# Side-chain substitutions in a minibinder against a DUF2846 protein

The target was a DUF2846 domain-containing protein from Idiomarina seosinensis, possibly just one domain of it.

Target sequence: MNKLWFSSAPIILFLSSCAFTPATPTIETTYDPYLETEMITAGPFDISYALSWDVNKGTSDGDSVYLIYFTRNGALDSQSTDWLYLENHELYFLIDNQSYHVGSGSHDGNVMTTSSGSPYALETLSYQVKPEFIRKLSQGKSISGRVGSTEFTMSSEQLSILEKFVSRHL

Starting binder, 82 residues: MRFEQLKEDFSDLIEKALSDPDPSFREAISLLKKLDIVYALELSVSDPDEKEELEEFKAEFKAKIFEVFREYQRSQRRRRRR

Modelled complex:
């Protein structure tokens, strides 16, 4: 009797290579007629399933402000009910091996409930920045950052979108 | 005076979002960002004696925006039950 022999070695390697795939970032423009405010957003820049950030330009009445904004959805990580950024939400960037301290910004959080009734933390972090800093980011070839105790790096795709944002809107 | 109008306009925006039969997580985050942008724009032109009122506005309306998140959750639960 012949046994059918396939290369059936369990490919545990499959599990280690496909854990997380960041979404492709975009540039979006919206106008809110109630607030008479234009908002231009570059992102999302995914760090993990649960954490992403973006860069925003808001314009009203000829005045502009610029925000770096982080969103953490605790339902999508293993520490779902912990406040990861309440006690420490300092933001740093490392741009071509030089450190830049953005600041502590503003933390907001709420306890939300999944469809199955499980609680989770939702946190947002807001950092008002000068356009000169966004320009500095866009000129970097190697960019990493740290928000609270979470370290991240920008991909070349993410940096390309940031460069386009600066070229078009700054 | 401009501040009172801003509160009214933002209240209308939130109420419109809450009336959406299928609110999304993305819309709720967009409202939070709009609030932070409006706060930053108003802060740049505010007198020091207006700052406390501006902080109260921000806190009040963040709470209202979280109601939009709750409607999103209810919408997701309704889909699962159907």
């Amino acid at each position: 009797m012949n046994k059918l022999w396939f290369s059936s070695a369990p490919i545990i390697l499959f599990l280690s290579s496909c854990a997380f795939t960041p979404a492709t970032p975009t540039i979006e423009t919206t106008y809110d007629p109630y607030l008479e405010t234009e908002m231009i957003t570059a992102g999302p820049f995914d760090i993990s399933y649960a954490l992403s950030w973006d860069v925003n330009k808001g314009t009203s009445d000829g005045d502009s402000v610029y925000l770096i904004y982080f969103t953490r959805n605790g339902a999508l990580d293993s520490q779902s009910t912990d406040w990861l950024y309440l006690e420490n939400h300092e933001l740093y960037f490392l741009i071509d091996n030089q450190s830049y301290h953005v600041g502590s910004g503003s933390h907001d959080g709420n306890v939300m409930t999944t469809s199955s009734g499980s609680p989770y933390a939702l946190e947002t972090l807001s950092y008002q920045v000068k356009p000169e800093f966004i320009r500095k980011l866009s000129q970097g070839k190697s960019i990493s950052g740290r928000v609270g105790s979470t370290e991240f790096t920008m991909s070349s795709e993410q940096l390309s979108i940031l460069e386009k944002f600066v070229s078009r809107h700054l | 005076m401009r501040f009172e109008q801003l509160k009214e306009d933002f209240s209308d925006l939130i109420e419109k979002a809450l009336s959406d039969p299928d609110p999304s997580f993305r819309e709720a985050i967009s409202l939070l960002k709009k609030l932070d942008i409006v706060y930053a724009l108003e802060l740049s032109v505010s007198d020091p004696d207006e700052k406390e009122e501006l902080e109260e506005f921000k806190a009040e309306f963040k709470a209202k925006i979280f109601e939009v998140f709750r409607e999103y959750q209810r919408s997701q639960r309704r889909r699962r039950r159907r």

The site lay mostly on β-strands. Binder helix 1 met the target loop bearing Y34 and L35, helix 2 crossed strands carrying target M39, D54, V65 and Y69, and helix 3 ran from target S106 and D108 toward M112, S115 and L122.

All structures and binding outcomes here were predicted by computation, and none was measured. Each variant was made from, and compared with, the best design so far, called the template.

## F66T/F69V/D12Y

Binder F66 and F69 both rested on target M112 and L122, with F66 also reaching N110. Binder D12 grazed target Y34. The substitutions produced looser predicted binding than the template.

Y12 gained a hydrogen bond to target Y34, but T66 kept only N110 and V69 only M112. Shrinking both rings probably uncovered hydrophobic surface around target L122, at a cost the new bond could not repay.

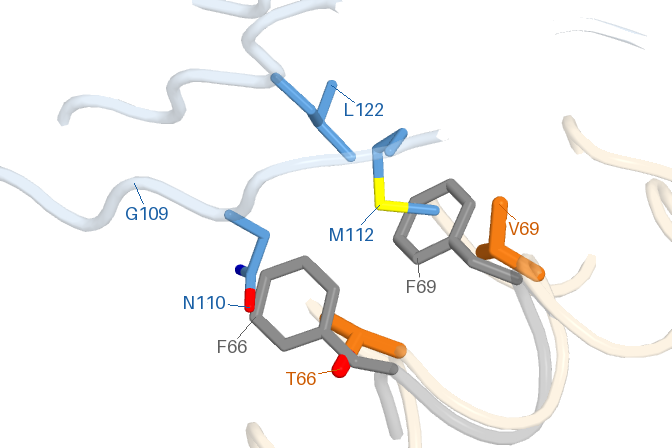
F66T and F69V near target N110, M112 and L122, with old side chains gray, new ones orange and target residues blue. Throughout, dashed lines are the polar contacts of just the one model drawn; only those that persist from model to model count as bonds in the text.

## I37W/A40L

Binder I37 lay against target M39, G58 and L67, and A40 against V65. Under I37W/A40L, predicted binding was worse.

W37 spread across target T37, K57, G58, V65 and L67 but left M39, while L40 added Q128. Neighboring binder L41 lost target S64. The added bulk may have kept helix 2 from sitting closely on the strands.

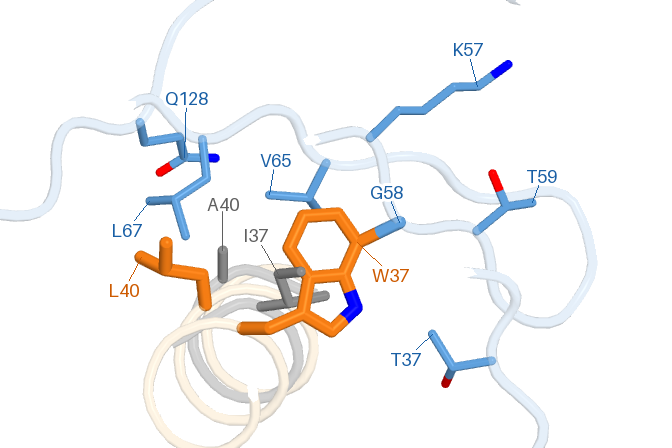
I37W and A40L with target T37, G58, V65, L67 and Q128.

## Q73H/Q76E

Binder Q73 touched target M112 and hydrogen-bonded to the T113 backbone; Q76 had no stable partner. The variant was expected to bind more strongly than the template, and it became the new template.

H73 lay against target T113, T114 and Y120 and hydrogen-bonded to Y120, whereas E76 only brushed S115. Histidine, offering both a flat ring and polar nitrogens, seemed the likelier contributor, though it was not tested alone.

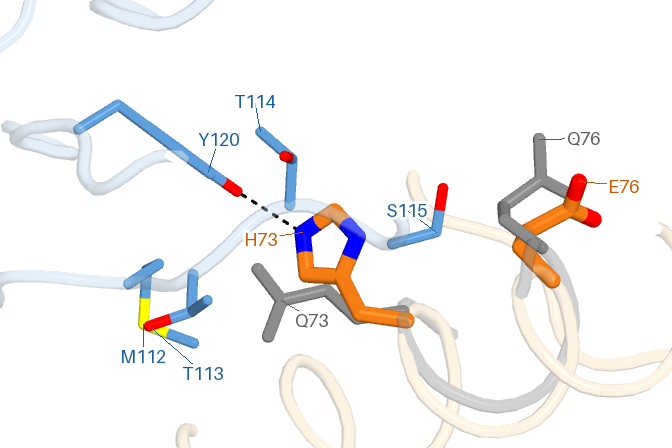
Q73H and Q76E with target T113, T114, S115 and Y120.

## K33M/F66I

Binder K33 formed a salt bridge with target D54 and leaned on Y69, while F66 touched N110 and L122. When K33M/F66I was introduced, predicted binding weakened sharply.

The binder could not be placed reliably, so there were no new contacts to read. Methionine cannot form a salt bridge and isoleucine lacks a broad aromatic face; either loss could have mattered.

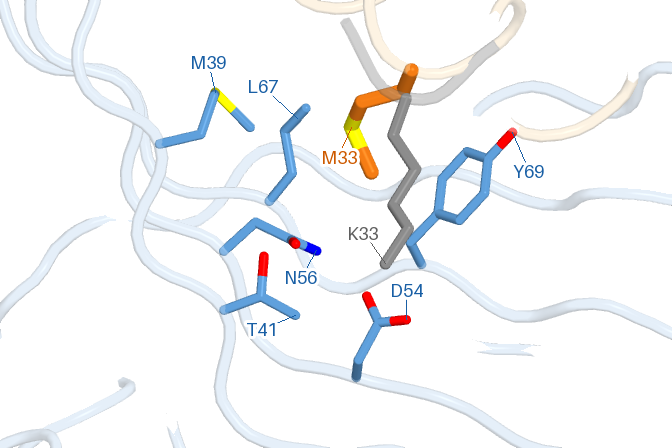
K33M with target M39, D54, N56 and Y69.

## F10E/V45I/R80Y

Binder F10 rested on target L35, V45 skimmed D63, and R80 hydrogen-bonded to S115. These substitutions produced far looser modelled binding.

None of the new residues held a lasting contact. Binder D9 and D12 also left target Y34, and L13 left D32. Putting a charge beside hydrophobic target L35 plausibly loosened helix 1, although the lost R80 bond may have contributed.

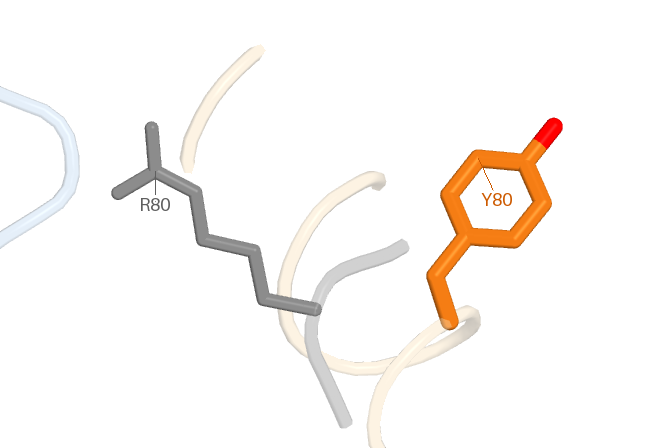
R80Y, with the old binder laid onto the new pose and no target residue close enough to draw.

## L13S/L32I

Binder L13 contacted target D32, Y34 and L35, while binder L32 lay at the fringe of target Y69 and T124. Under L13S/L32I, predicted binding was essentially unaffected, and the template stayed.

S13 kept target L35 and hydrogen-bonded to D32, perhaps making up for its smaller surface, and I32 remained peripheral. Binder H73 lost target Y120, while K16 gained Y34 and D36 bonded to Y69, so losses and gains may have balanced.

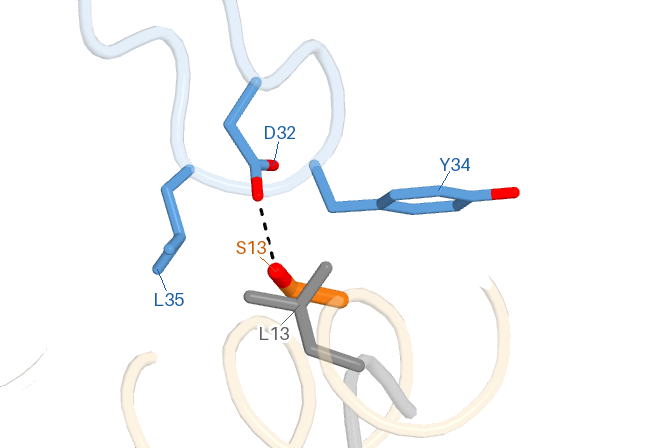
L13S with target D32, Y34 and L35.

## L32I/I37T

In the template, binder I37 touched target M39, and L32 only grazed Y69 and T124. This variant was predicted to bind much more weakly.

T37 still reached target M39, but binder K34 lost that contact and H73 lost its bond to Y120. Since L32I had just been tolerated, suspicion fell on I37T. A small polar side chain probably suited the methionine poorly, although the contacts alone did not explain so large a drop.

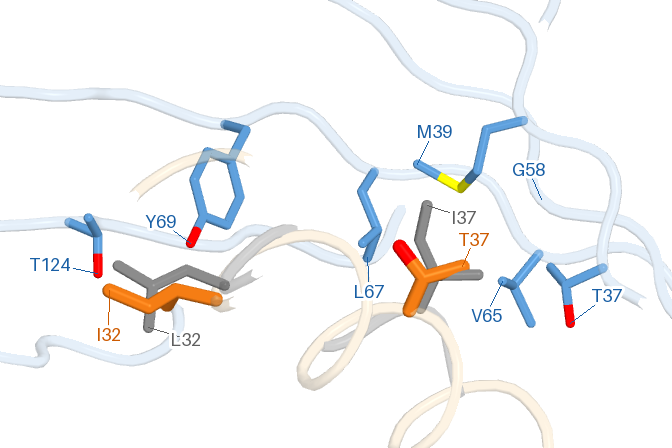
I37T and L32I with target M39, L67, Y69 and T124.

## D36A/R77A

Binder D36 lay against target Y69, close to the like charge of target D108. Binder R77 touched target S115. With both alanines introduced, predicted binding improved, and this variant became the template.

A36 kept target Y69 and A77 kept S115, so neither contact needed a long or charged side chain. Relief of repulsion from D108 was a plausible reason, but the two substitutions were not separated.

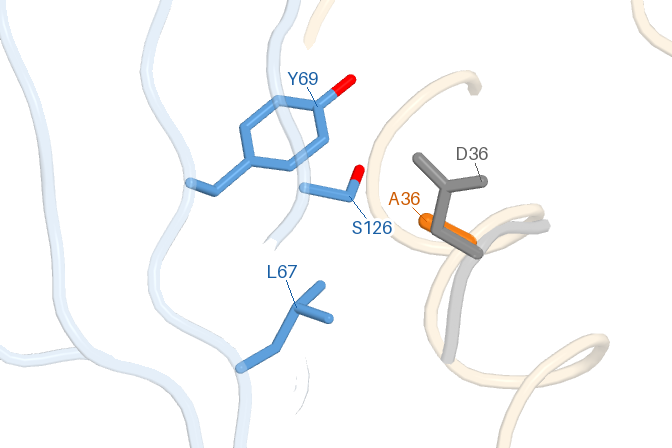
D36A with target L67, Y69 and S126.

## D9S/A36E

Binder D9 sat against target Y34, and A36 against Y69. The pair produced predicted binding equivalent to the template's and was not kept.

S9 added a hydrogen bond to the target Y34 backbone, and E36 exchanged Y69 for S126. An acid was therefore tolerable at position 36, perhaps because the longer glutamate could hold its charge clear of target D108, or because S9 compensated.

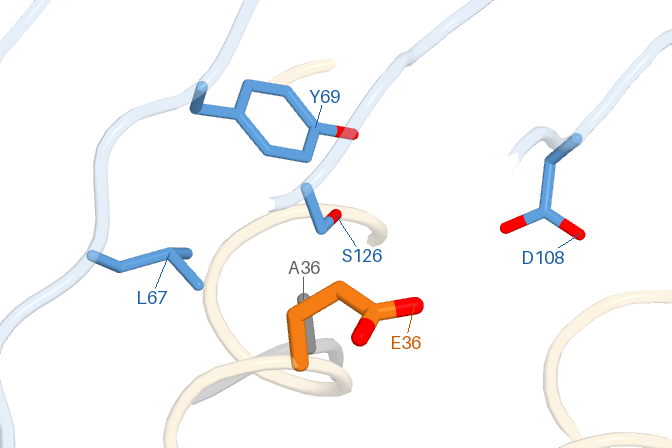
A36E with target Y69, D108 and S126.

## R2K/K58R

Binder R2 had no consistent target contact, and K58 only brushed target S106 and D108. Under R2K/K58R, computed binding was about unchanged, so the template stood.

K2 remained unengaged, while R58 hydrogen-bonded to target S106 and formed a salt bridge with D108. Such exposed polar pairs may gain little, because they replace interactions with water.

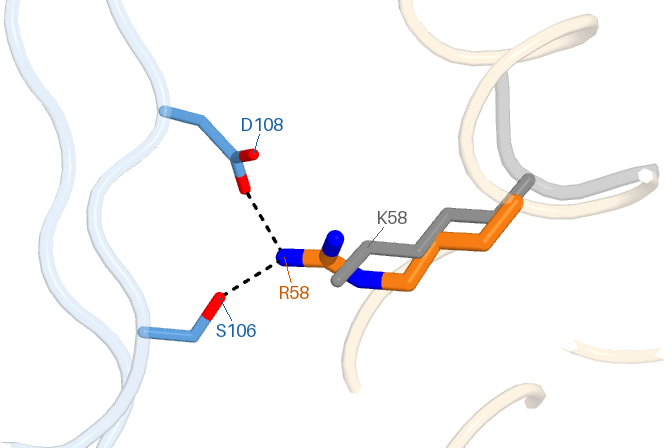
K58R with target S106 and D108.

## D9L/F25N

Binder D9 touched target Y34, and F25 covered target N73 and L122. The variant was expected to bind far more weakly than the template.

L9 kept target Y34, but binder D12 and L13 lost it. N25 gave up its predecessor's contacts for a hydrogen bond to target Y120. That was probably a poor exchange for an aromatic ring, though the disturbance in helix 1 may have shared the blame.

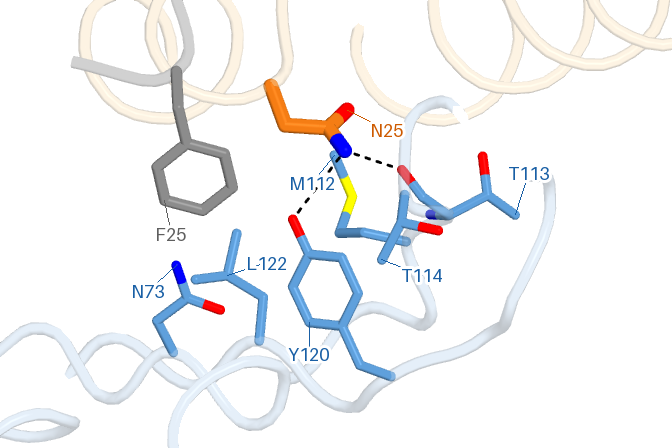
F25N with target N73, Y120 and L122.

## D9E/F10Y/A77S

Binder D9, F10 and A77 touched target Y34, L35 and S115, respectively. When all three were replaced, predicted binding fell steeply.

E9 brought its charge near target D32, Y10 stayed on L35, and S77 scarcely reached S115. Binder D12 and L13 lost target Y34, and K34 lost L35. Repulsion or the added tyrosine hydroxyl may have unsettled the fit against this loop.

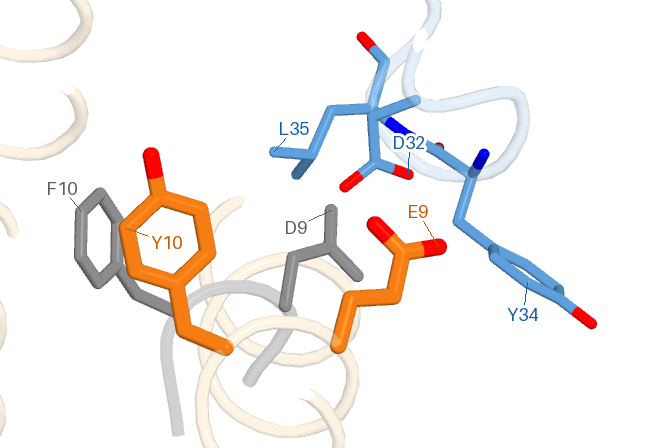
D9E and F10Y with target D32, Y34 and L35.

## A40V/V45N

Binder A40 rested on target V65, and V45 skimmed D63. These substitutions produced equivalent predicted binding and were not carried forward.

V40 added target Q128, N45 stayed marginal, and binder L41 lost target S64. Position 40 apparently had room for modest growth. A40L had shown the same gain and loss, hinting that I37W was the costlier part of that earlier variant.

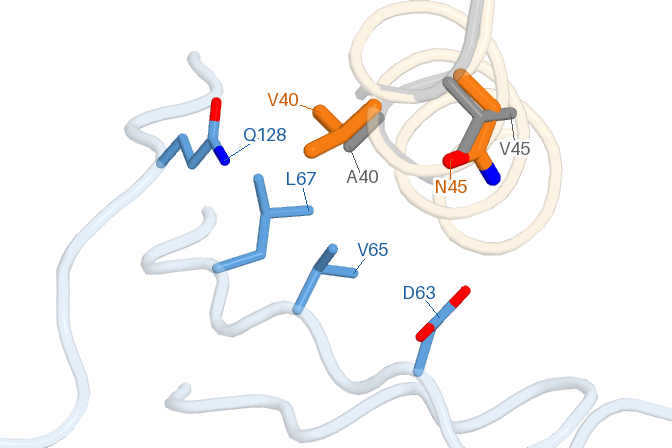
A40V and V45N with target D63, V65 and Q128.

## K58R/F69N

Binder K58 lightly touched target S106 and D108, while F69 lay on M112 and L122. Under K58R/F69N, modelled binding was far worse.

R58 again paired with target D108, but N69 kept only M112, and helix 1 lost contacts with D32 and Y34. K58R had been tolerated before, making F69N the likely cause. Like valine, asparagine failed to reach target L122, and it also put a polar group on a hydrophobic patch.

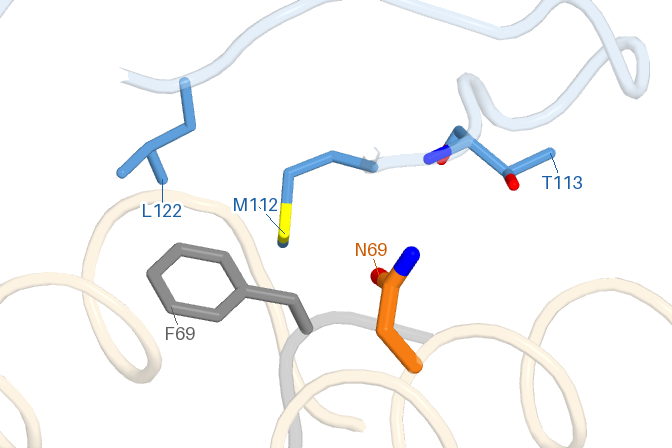
F69N with target M112, T113 and L122.

## R26A/R70I

Binder R26 made glancing contact with target E28, as did R70 with N110 and M112. The variant was predicted to bind much more weakly than the template.

No dependable placement of the binder emerged, which such light contacts did not explain. The arginines may have supported the binder's fold or supplied attraction to the target's acidic residues.

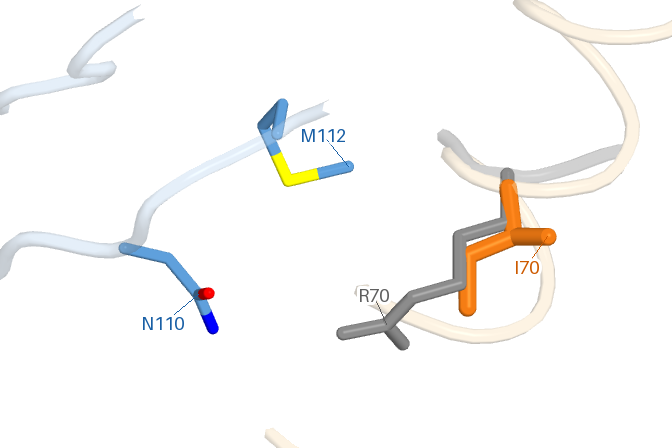
R70I near target N110 and M112, with the variant laid onto the earlier design's pose.

## K62L/A63E/F66Y

Binder K62 formed a salt bridge with target D108, A63 had no regular partner, and F66 lay on N110 and M112. When these substitutions were introduced, predicted binding improved, and the variant became the template.

Y66 kept the ring's contacts and added a hydrogen bond to the target G109 backbone. L62 still touched target D108, whose salt bridge passed to binder K58, and E63 brushed N110. Gaining a bond while preserving the ring was a plausible benefit, but no substitution was isolated.

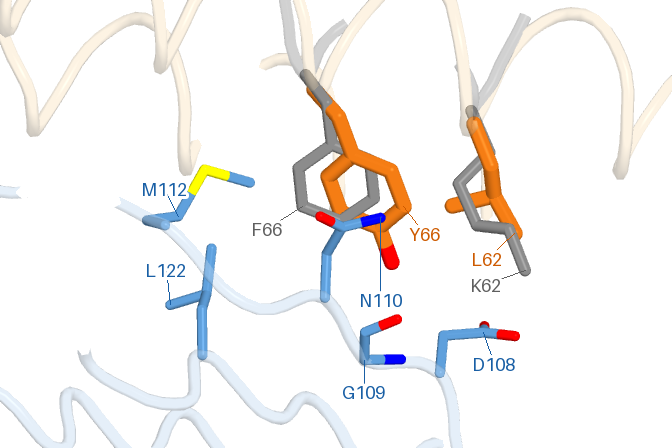
F66Y and K62L with target D108, G109, N110 and M112.

## The final design

The best design carried D36A, K62L, A63E, F66Y, Q73H, Q76E and R77A. It was predicted to bind far better than the starting binder, with a confidently modelled interface.

Final sequence: MRFEQLKEDFSDLIEKALSDPDPSFREAISLLKKLAIVYALELSVSDPDEKEELEEFKAEFLEKIYEVFREYHRSEARRRRR

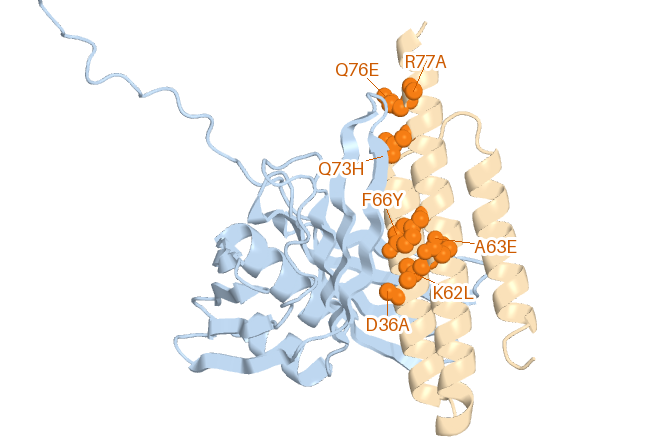
The final complex, with the target pale blue, the binder pale orange and side chains that differ from the start as orange spheres.

## What this target wants from a binder

The predictions favored aromatic side chains along helix 3: tyrosine at binder position 66 by target G109, N110 and M112, phenylalanine at 69 over M112 and L122, and histidine at 73 beside Y120. They also favored keeping binder F10 on target L35, F25 by N73, and a medium-sized hydrophobic residue such as I37 on M39. Most of this evidence came from combined substitutions.

Among charged positions, the predictions supported binder K33 opposite target D54 and either lysine or arginine at 58 near D108. Binder K34, paired with target D32, and L41, on V65, stayed in the interface but were never varied. Alanine sufficed at binder positions 36, 40 and 77.

The predictions argued against shrinking the interface rings, making position 10 polar, placing tryptophan or threonine at 37, and removing R26 and R70 together. They also suggested caution with aspartate at 36 and glutamate at 9, both close to target acids. A new hydrogen bond looked most useful when the surrounding nonpolar contact was preserved.